User: The target is an ArsR/SmtB family transcription factor from Paraburkholderia sp. BCC1885, and the binder is a 76-residue minibinder.
Target sequence: MLKISGDNWTMPADTINIDAILKALTHPFRRQVLIWLADPEAYFPVRDHLSSAGVPAGIIGMRSGLSQSTVSVHLAQLEQARLVVTKRLGQWVLLSRNESVIHDFADWVDATVADGIERHRLRSRSITQRRQSRAAKRNLGT
Starting binder, the first baseline: SDAEELLNEAPNALDEFGDDAEEEEVIKLFNKYKEKFAKAIGKGDEESAEAFRLFSKEKDFKIQRIREVKERRRRR

Structure prediction before any mutation:
Amino acid sequence: MLKISGDNWTMPADTINIDAILKALTHPFRRQVLIWLADPEAYFPVRDHLSSAGVPAGIIGMRSGLSQSTVSVHLAQLEQARLVVTKRLGQWVLLSRNESVIHDFADWVDATVADGIERHRLRSRSITQRRQSRAAKRNLGT
Amino acid sequence: SDAEELLNEAPNALDEFGDDAEEEEVIKLFNKYKEKFAKAIGKGDEESAEAFRLFSKEKDFKIQRIREVKERRRRR
Repeated sequence: MLKISGDNWTMPADTINIDAILKALTHPFRRQVLIWLADPEAYFPVRDHLSSAGVPAGIIGMRSGLSQSTVSVHLAQLEQARLVVTKRLGQWVLLSRNESVIHDFADWVDATVADGIERHRLRSRSITQRRQSRAAKRNLGT
Repeated sequence: SDAEELLNEAPNALDEFGDDAEEEEVIKLFNKYKEKFAKAIGKGDEESAEAFRLFSKEKDFKIQRIREVKERRRRR
């Protein structure tokens, strides 16, 4: 696809790869990694707090109980989907969530996948919410 | 050079221990690297100080993992 962009790119990293994200989220371990990275202090309790730059891949691997090669493949899938960000210190690889991509994906799900039902319900809920509040009072009287 | 070698070697050093390893072996390797880190940190190398914090956390977590696996085996 050649898209364009007159201005080429008004939102950096704004185009998320829906197929890659959906593929990455099909595996429960990769979803678990995202949950862990949302609150590293709760899931990786060590004597001192973890680096604000992220969680070392080695610690993710140790917690998983999976082989390091298996974990590396899973983390690469998350990185390819841009759901995580990696930073390096020497040969250490530190991972954190890419909150921008994650939020854009949630917005896509809301706007596209839930669009017909959720938008219809929100619109009906707005009008019906006023009517239901009044109707619920009458029905409770039944 | 020693600091550069340390930053390249330490991140993977504990990966060679499986969940069936002995805690003493992990601690022995950790202490070997701890002495090297202390020397680099004493010279004010900030990368080595952060790396040591990461290495210490990995050692703690590895020991915890070893203990969890031993506990599961005891239940069998």
Structures and binding effects here are all computed, not measured, so experiments could disagree. Take N8->K/E58->I first, with N8 in the binder's helix 1 and E58 in its helix 3. What does this mutant do to the predicted interaction with the target?

Reply: Nothing notable; the predicted interaction stays about as it was, and the starting design remains the baseline. Neither the baseline nor the mutant has a confidently modelled pose, so no contacts can be assigned to N8, E58 or their replacements. The result says little about the chemistry at either position.

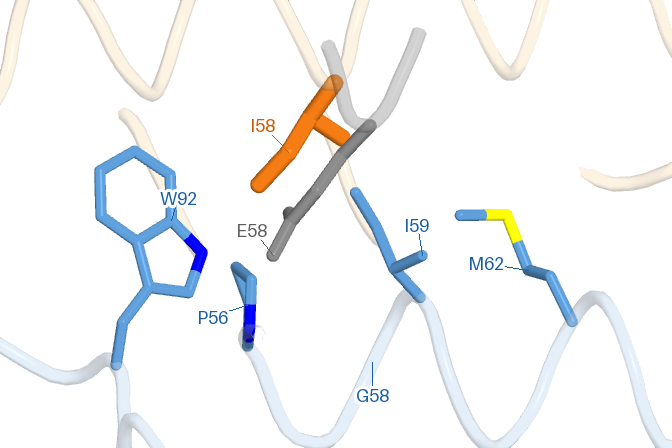
Close-up of E58->I, with the old side chain in gray, the new one in orange and the target's P56, G58, I59, M62 and W92 in blue. These views use one predicted model apiece and draw its polar contacts as dashes; the description keeps to bonds found in a majority of the models.

User: Now A51->G/R65->V on the starting design, both in helix 3. Is predicted binding lower or higher?

Reply: Much higher, so this mutant becomes the baseline. The model now settles on a defined interface. G51 makes only light contact with the target's strand residues L89 and W92, while V65 rests against the target's M62. A plausible reason is that valine suits a greasy methionine better than a charged arginine does. The two changes arrive together, though, so neither can claim the gain.

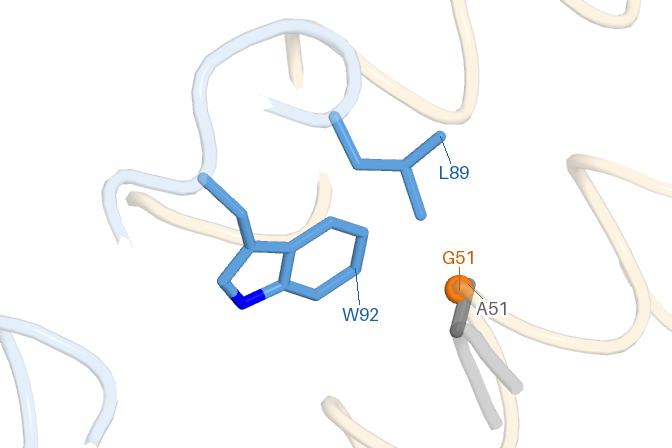
Close-up of A51->G beside the target's L89 and W92.

User: From that baseline, D15->H/K57->L changes one residue in helix 1 and one in helix 3. Should it be avoided?

Reply: Yes, predicted binding drops sharply, and the baseline stays. There, K57's side chain hydrogen-bonds to the backbone of the target's H49 and lies against the target's L50, while D15 lightly meets the target's Q68. The mutant has no confident pose, so none of this can be relied on. Leucine cannot replace lysine's hydrogen bond, which may contribute, but D15->H could matter too.

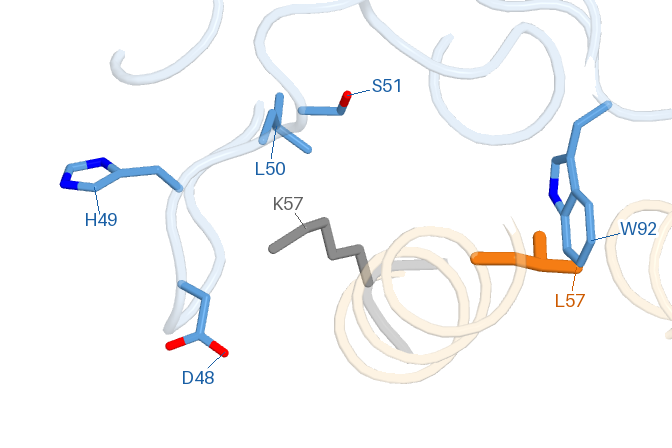
Close-up of K57->L, laid onto the earlier design's pose, near the target's D48, H49, L50, S51 and W92.

User: Next, F37->L/E58->M, in helices 2 and 3. Does this mutant stick better to the target in the predictions?

Reply: No, it makes predicted binding far worse, so the baseline is unchanged. Before the changes, F37 grazes the target's W92, and E58 both hydrogen-bonds to W92 and packs against the target's P56 and I59. Afterwards no confident pose remains. Methionine is similar in length to glutamate but has no charge and cannot replace its hydrogen bond, a likely cost. The loss of F37's aromatic ring may add to it.

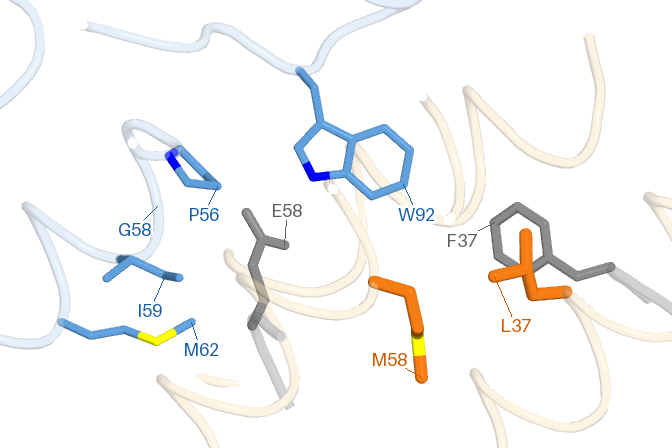
Close-up of E58->M and F37->L, laid onto the earlier design's pose, near the target's P56, G58, I59, M62 and W92.

User: I could drop D60->E/F61->Y, two neighbors in helix 3. Would that mean missing a better predicted binder?

Reply: Yes, keep it; it is predicted to bind better and becomes the baseline. D60 touches only the target's V46. E60 also reaches the target's R47, and its side chain hydrogen-bonds to R47's backbone, probably because glutamate is longer. Y61 keeps F61's contacts with the target's F44, I59, M62 and R63 but loses V46. Nearby, K57 trades its hydrogen bond to H49's backbone for a salt bridge with the target's D48. The separate contributions are unknown.

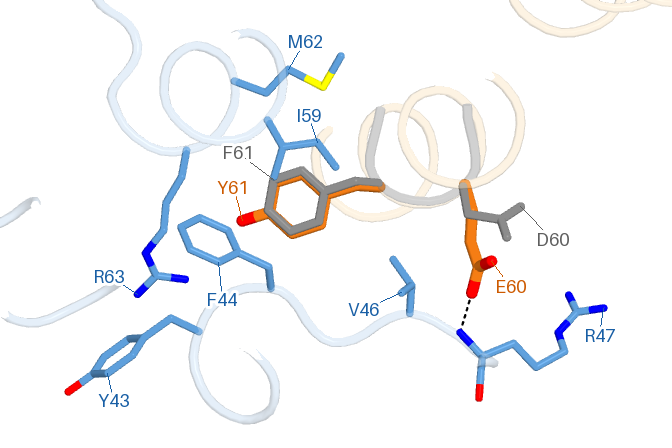
Close-up of F61->Y and D60->E near the target's Y43, F44, V46, R47, I59, M62 and R63.

User: With E60 and Y61 in place, what does E35->D/E50->I, in helices 2 and 3, do to the predicted interaction?

Reply: It loosens it severely, and the baseline stays. Position 35 has no steady target contact before or after. E50 packs on the target's L89 and hydrogen-bonds to the target's S51; I50 keeps the packing but loses the hydrogen bond, as expected for a side chain with no polar group. Contacts from A10 to W92, P11 to Q91 and K57 to D48 also disappear. N8 and Y61 gain contacts with Q91 and P45, without rescuing the prediction.

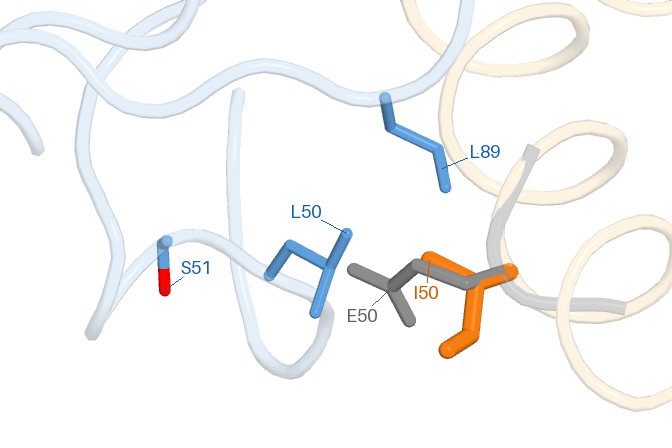
Close-up of E50->I near the target's L50, S51 and L89.

User: And F55->M/K57->V, both in helix 3: is predicted binding lower or higher?

Reply: Much lower, so the baseline holds. M55 still packs on the target's W92, as F55 does. V57 keeps contact with the target's V46 and D48 but loses L50 and the salt bridge with D48, since valine carries no charge. The whole pose also shifts: L7 and N8 lose their contacts with the target's W92 and Q91, while R53 picks up a salt bridge with D48. With so much moving, the drop can't be pinned on one change.

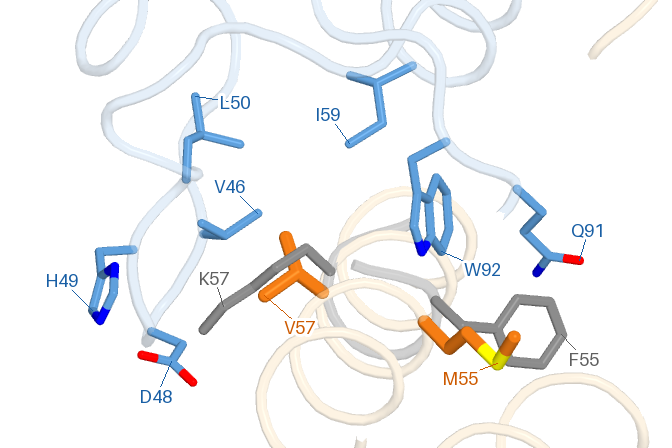
Close-up of K57->V and F55->M near the target's V46, D48, H49, L50, I59, Q91 and W92.

User: F37->Y/L54->Y puts a tyrosine in helix 2 and another in helix 3. Should it be avoided?

Reply: Yes, predicted binding drops sharply; the baseline stays. F37 packs on the target's W92, and L54 sits against W92 and L94, both on the target's strands. The mutant has no confident pose. L54->Y puts a bulkier, partly polar side chain at a greasy contact, which may be hard to fit. F37->Y keeps the ring but adds a hydroxyl, and its share of the loss is unclear.

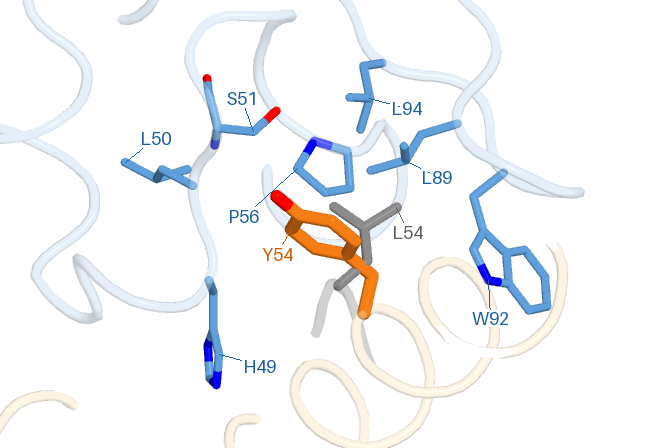
Close-up of L54->Y near the target's H49, L50, S51, P56, L89, W92 and L94.

User: Staying in helix 3, does L54->I/Q64->K make the binder stick better in the predictions?

Reply: Yes, it improves predicted binding and becomes the baseline. I54 keeps L54's contacts with the target's W92 and L94 and adds P56, so the branched side chain seems to suit this greasy patch. Q64's side chain hydrogen-bonds to the backbone of the target's P45; K64 packs on P45 instead. The gain belongs to the pair, not demonstrably to either change.

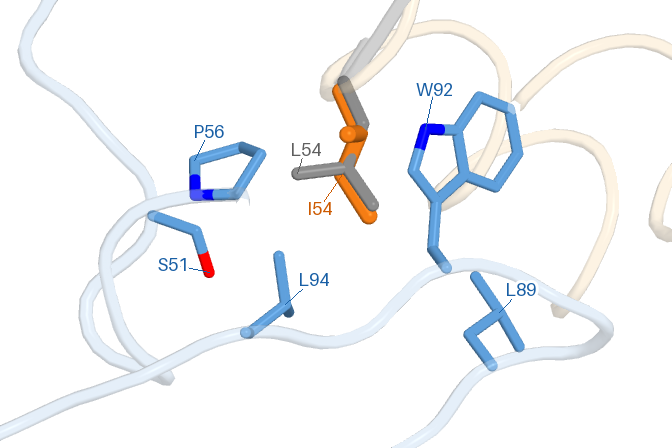
Close-up of L54->I near the target's S51, P56, L89, W92 and L94.

User: I54->L/K57->G returns position 54 to leucine and strips the side chain from 57. Would dropping it mean missing a better predicted binder?

Reply: No, drop it; predicted binding declines, and the baseline with I54 and K64 stays. L54 loses the target's P56 but touches S51. G57 has only faint contact where K57 packs on the target's V46, H49 and L50, as expected with no side chain. F37 also loses W92, and E60 its hydrogen bond to R47's backbone. New hydrogen bonds from E50 and R53 don't offset the predicted loss.

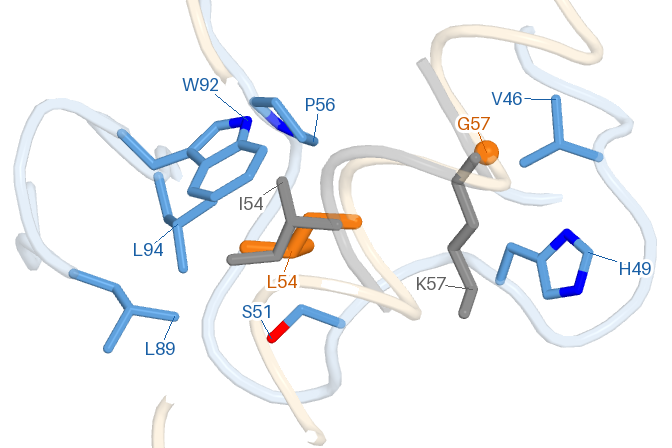
Close-up of I54->L and K57->G near the target's V46, H49, S51, P56, L89, W92 and L94.

User: What does D15->S/K57->R, in helices 1 and 3, do to the predicted interaction?

Reply: It weakens it greatly, leaving the baseline in place. S15 still packs on the target's Q68, though without aspartate's charge. R57 keeps lysine's positive charge and its contacts with the target's V46 and L50, but loses H49. Arginine's bulkier head group may fit less well, yet these modest contact differences don't really explain so large a drop.

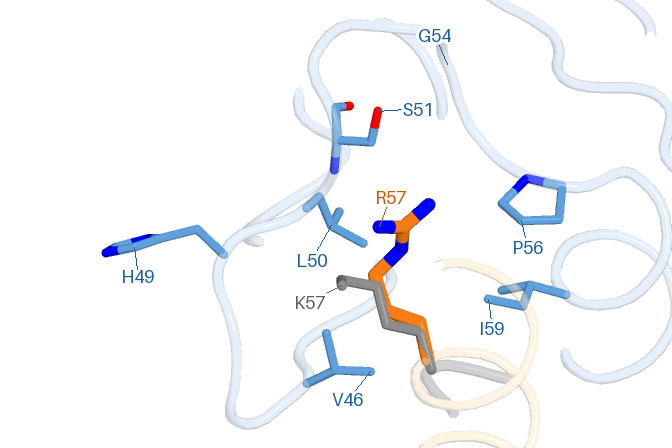
Close-up of K57->R near the target's V46, H49, L50, S51, G54, P56 and I59.

User: Is predicted binding lower or higher with E50->V/K57->S, both in helix 3?

Reply: Neither; it is essentially the same, and the baseline is kept. V50 still packs on the target's L89. S57 gives up lysine's packing on the target's V46, H49 and L50, but its side chain hydrogen-bonds to the backbone of D48. That small polar contact may compensate for the lost packing. At least in this pairing, lysine at 57 is not essential to the prediction.

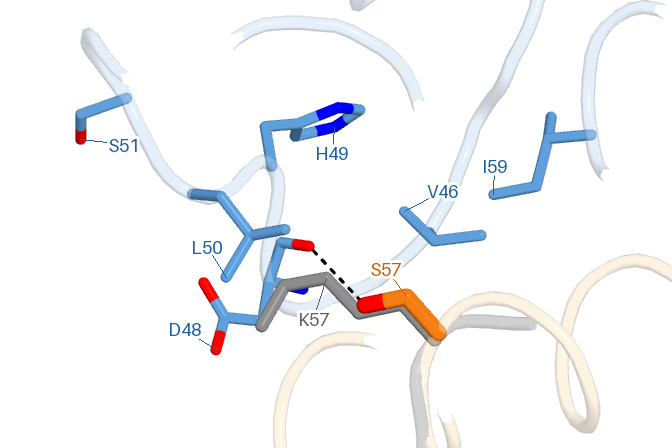
Close-up of K57->S near the target's V46, D48, H49, L50, S51 and I59.

User: Same two positions, other residues: should E50->I/K57->H be avoided?

Reply: Yes, predicted binding falls steeply, and the baseline stays. I50 keeps the contact with the target's L89. H57 still packs on the target's V46 and L50, exchanging H49 for D48, while E60 loses its packing on R47. Histidine is shorter and more rigid than lysine, which may disturb this edge, but the listed contacts don't account for the size of the drop.

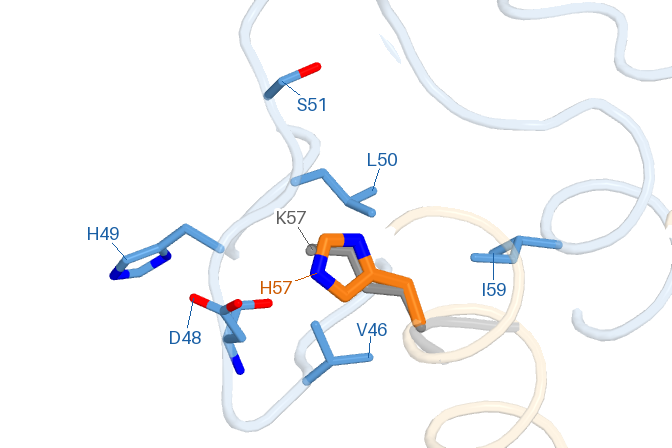
Close-up of K57->H near the target's V46, D48, H49, L50, S51 and I59.

User: E60->R/Y61->E changes the charge at two neighboring helix 3 positions. Does it make the binder stick better in the predictions?

Reply: No, it makes predicted binding far worse, so the baseline remains. E60 forms a salt bridge with the target's R47 and hydrogen-bonds to its backbone; Y61 packs on the target's F44, V46, I59, M62 and R63. The mutant has no confident pose. R60 would set positive charge against positive charge at R47, and E61 would replace an aromatic ring with a charge in a largely greasy pocket. Either could hurt.

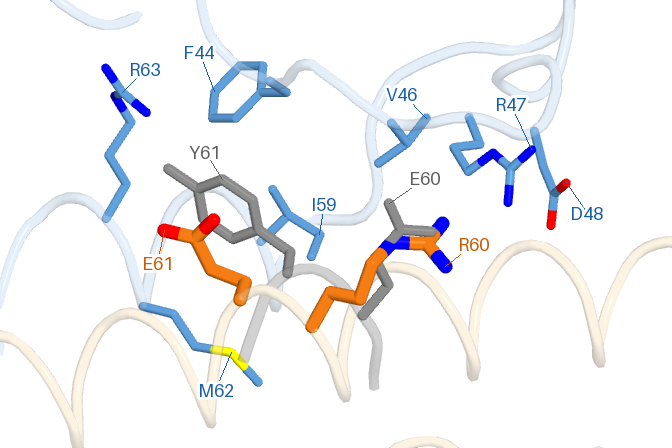
Close-up of Y61->E and E60->R near the target's F44, V46, R47, D48, I59, M62 and R63.

User: If I drop F37->E/K57->S, in helices 2 and 3, do I miss a better predicted binder?

Reply: No, drop it; predicted binding collapses, and the baseline stands. F37's packing on the target's W92 and K57's on V46, H49 and L50 both go, with no confident pose left. K57->S is roughly neutral alongside E50->V, so suspicion falls on F37->E, which swaps an aromatic side chain for a charged one. That is a comparison across pairs, not a test of F37->E alone.

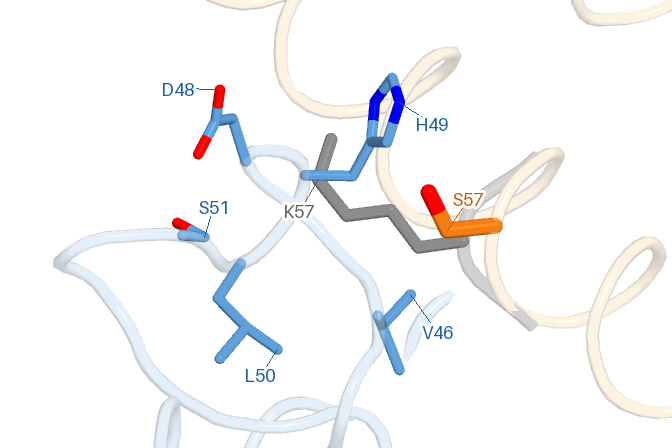
Close-up of K57->S near the target's V46, D48, H49, L50 and S51.

User: What does L7->G/D15->T, both in helix 1, do to the predicted interaction?

Reply: It loosens it drastically, and the baseline is unchanged. L7 packs on the target's L89 and W92, and its backbone hydrogen-bonds to the backbone of Q91; D15 packs on Q68. The mutant has no confident pose. Glycine has no side chain to fill leucine's place, a likely reason, though D15->T may share the blame.

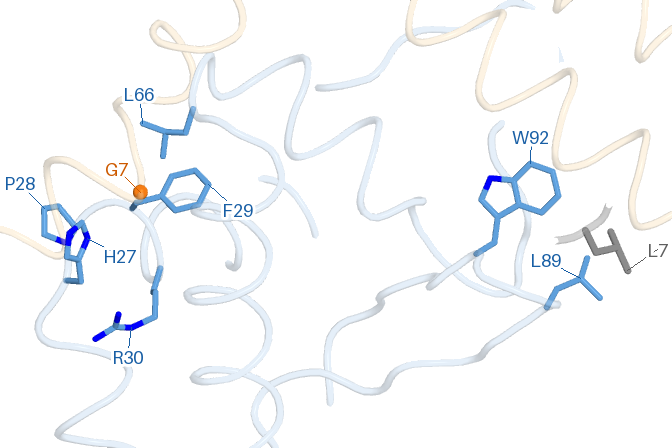
Close-up of L7->G, laid onto the earlier design's pose, near the target's H27, P28, F29, R30, L66, L89 and W92.

User: Which design is best overall, and what does this target want from a binder?

Reply: The best is the baseline carrying A51->G/R65->V, D60->E/F61->Y and L54->I/Q64->K, predicted to bind far better than the start.
Final binder sequence: SDAEELLNEAPNALDEFGDDAEEEEVIKLFNKYKEKFAKAIGKGDEESAEGFRIFSKEKEYKIKVIREVKERRRRR

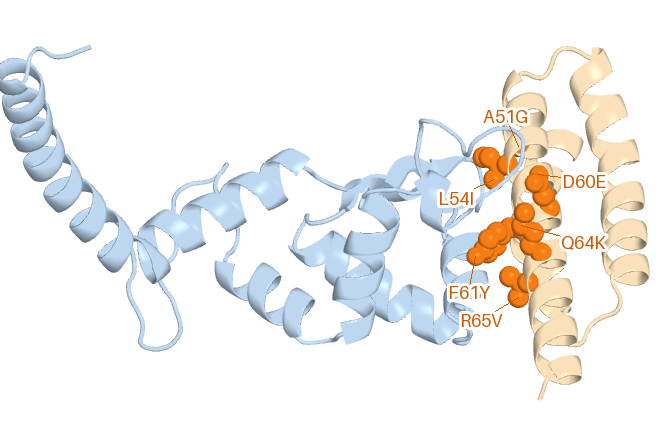
The whole final complex, with the target in pale blue, the binder in pale orange and the side chains that differ from the start as orange spheres.

The predictions favor a greasy core around the target's L89, W92 and L94, filled by L7, F37, I54 and F55. Keep phenylalanine at 37: leucine, tyrosine and glutamate all appear in much weaker mutants, though always with a partner change. At 54, favor isoleucine over leucine, and avoid tyrosine.

Around that core, the predictions favor well-placed polar groups. E58 suits W92, E60 suits R47, and Y61 covers F44, I59 and M62. Avoid positive charge at 60 and negative charge at 61. Keep D15 near Q68, since histidine, serine and threonine there all come with large predicted losses, again in pairs.

Positions 50 and 57 call for more caution. Isoleucine at 50 appears only in poor mutants, but valine with S57 is neutral. At 57, lysine is the safe choice; leucine, valine, glycine, arginine and histidine all accompany losses, while serine's result depends on its partner. Nearly every lesson comes from paired changes, so single changes are the way to separate them.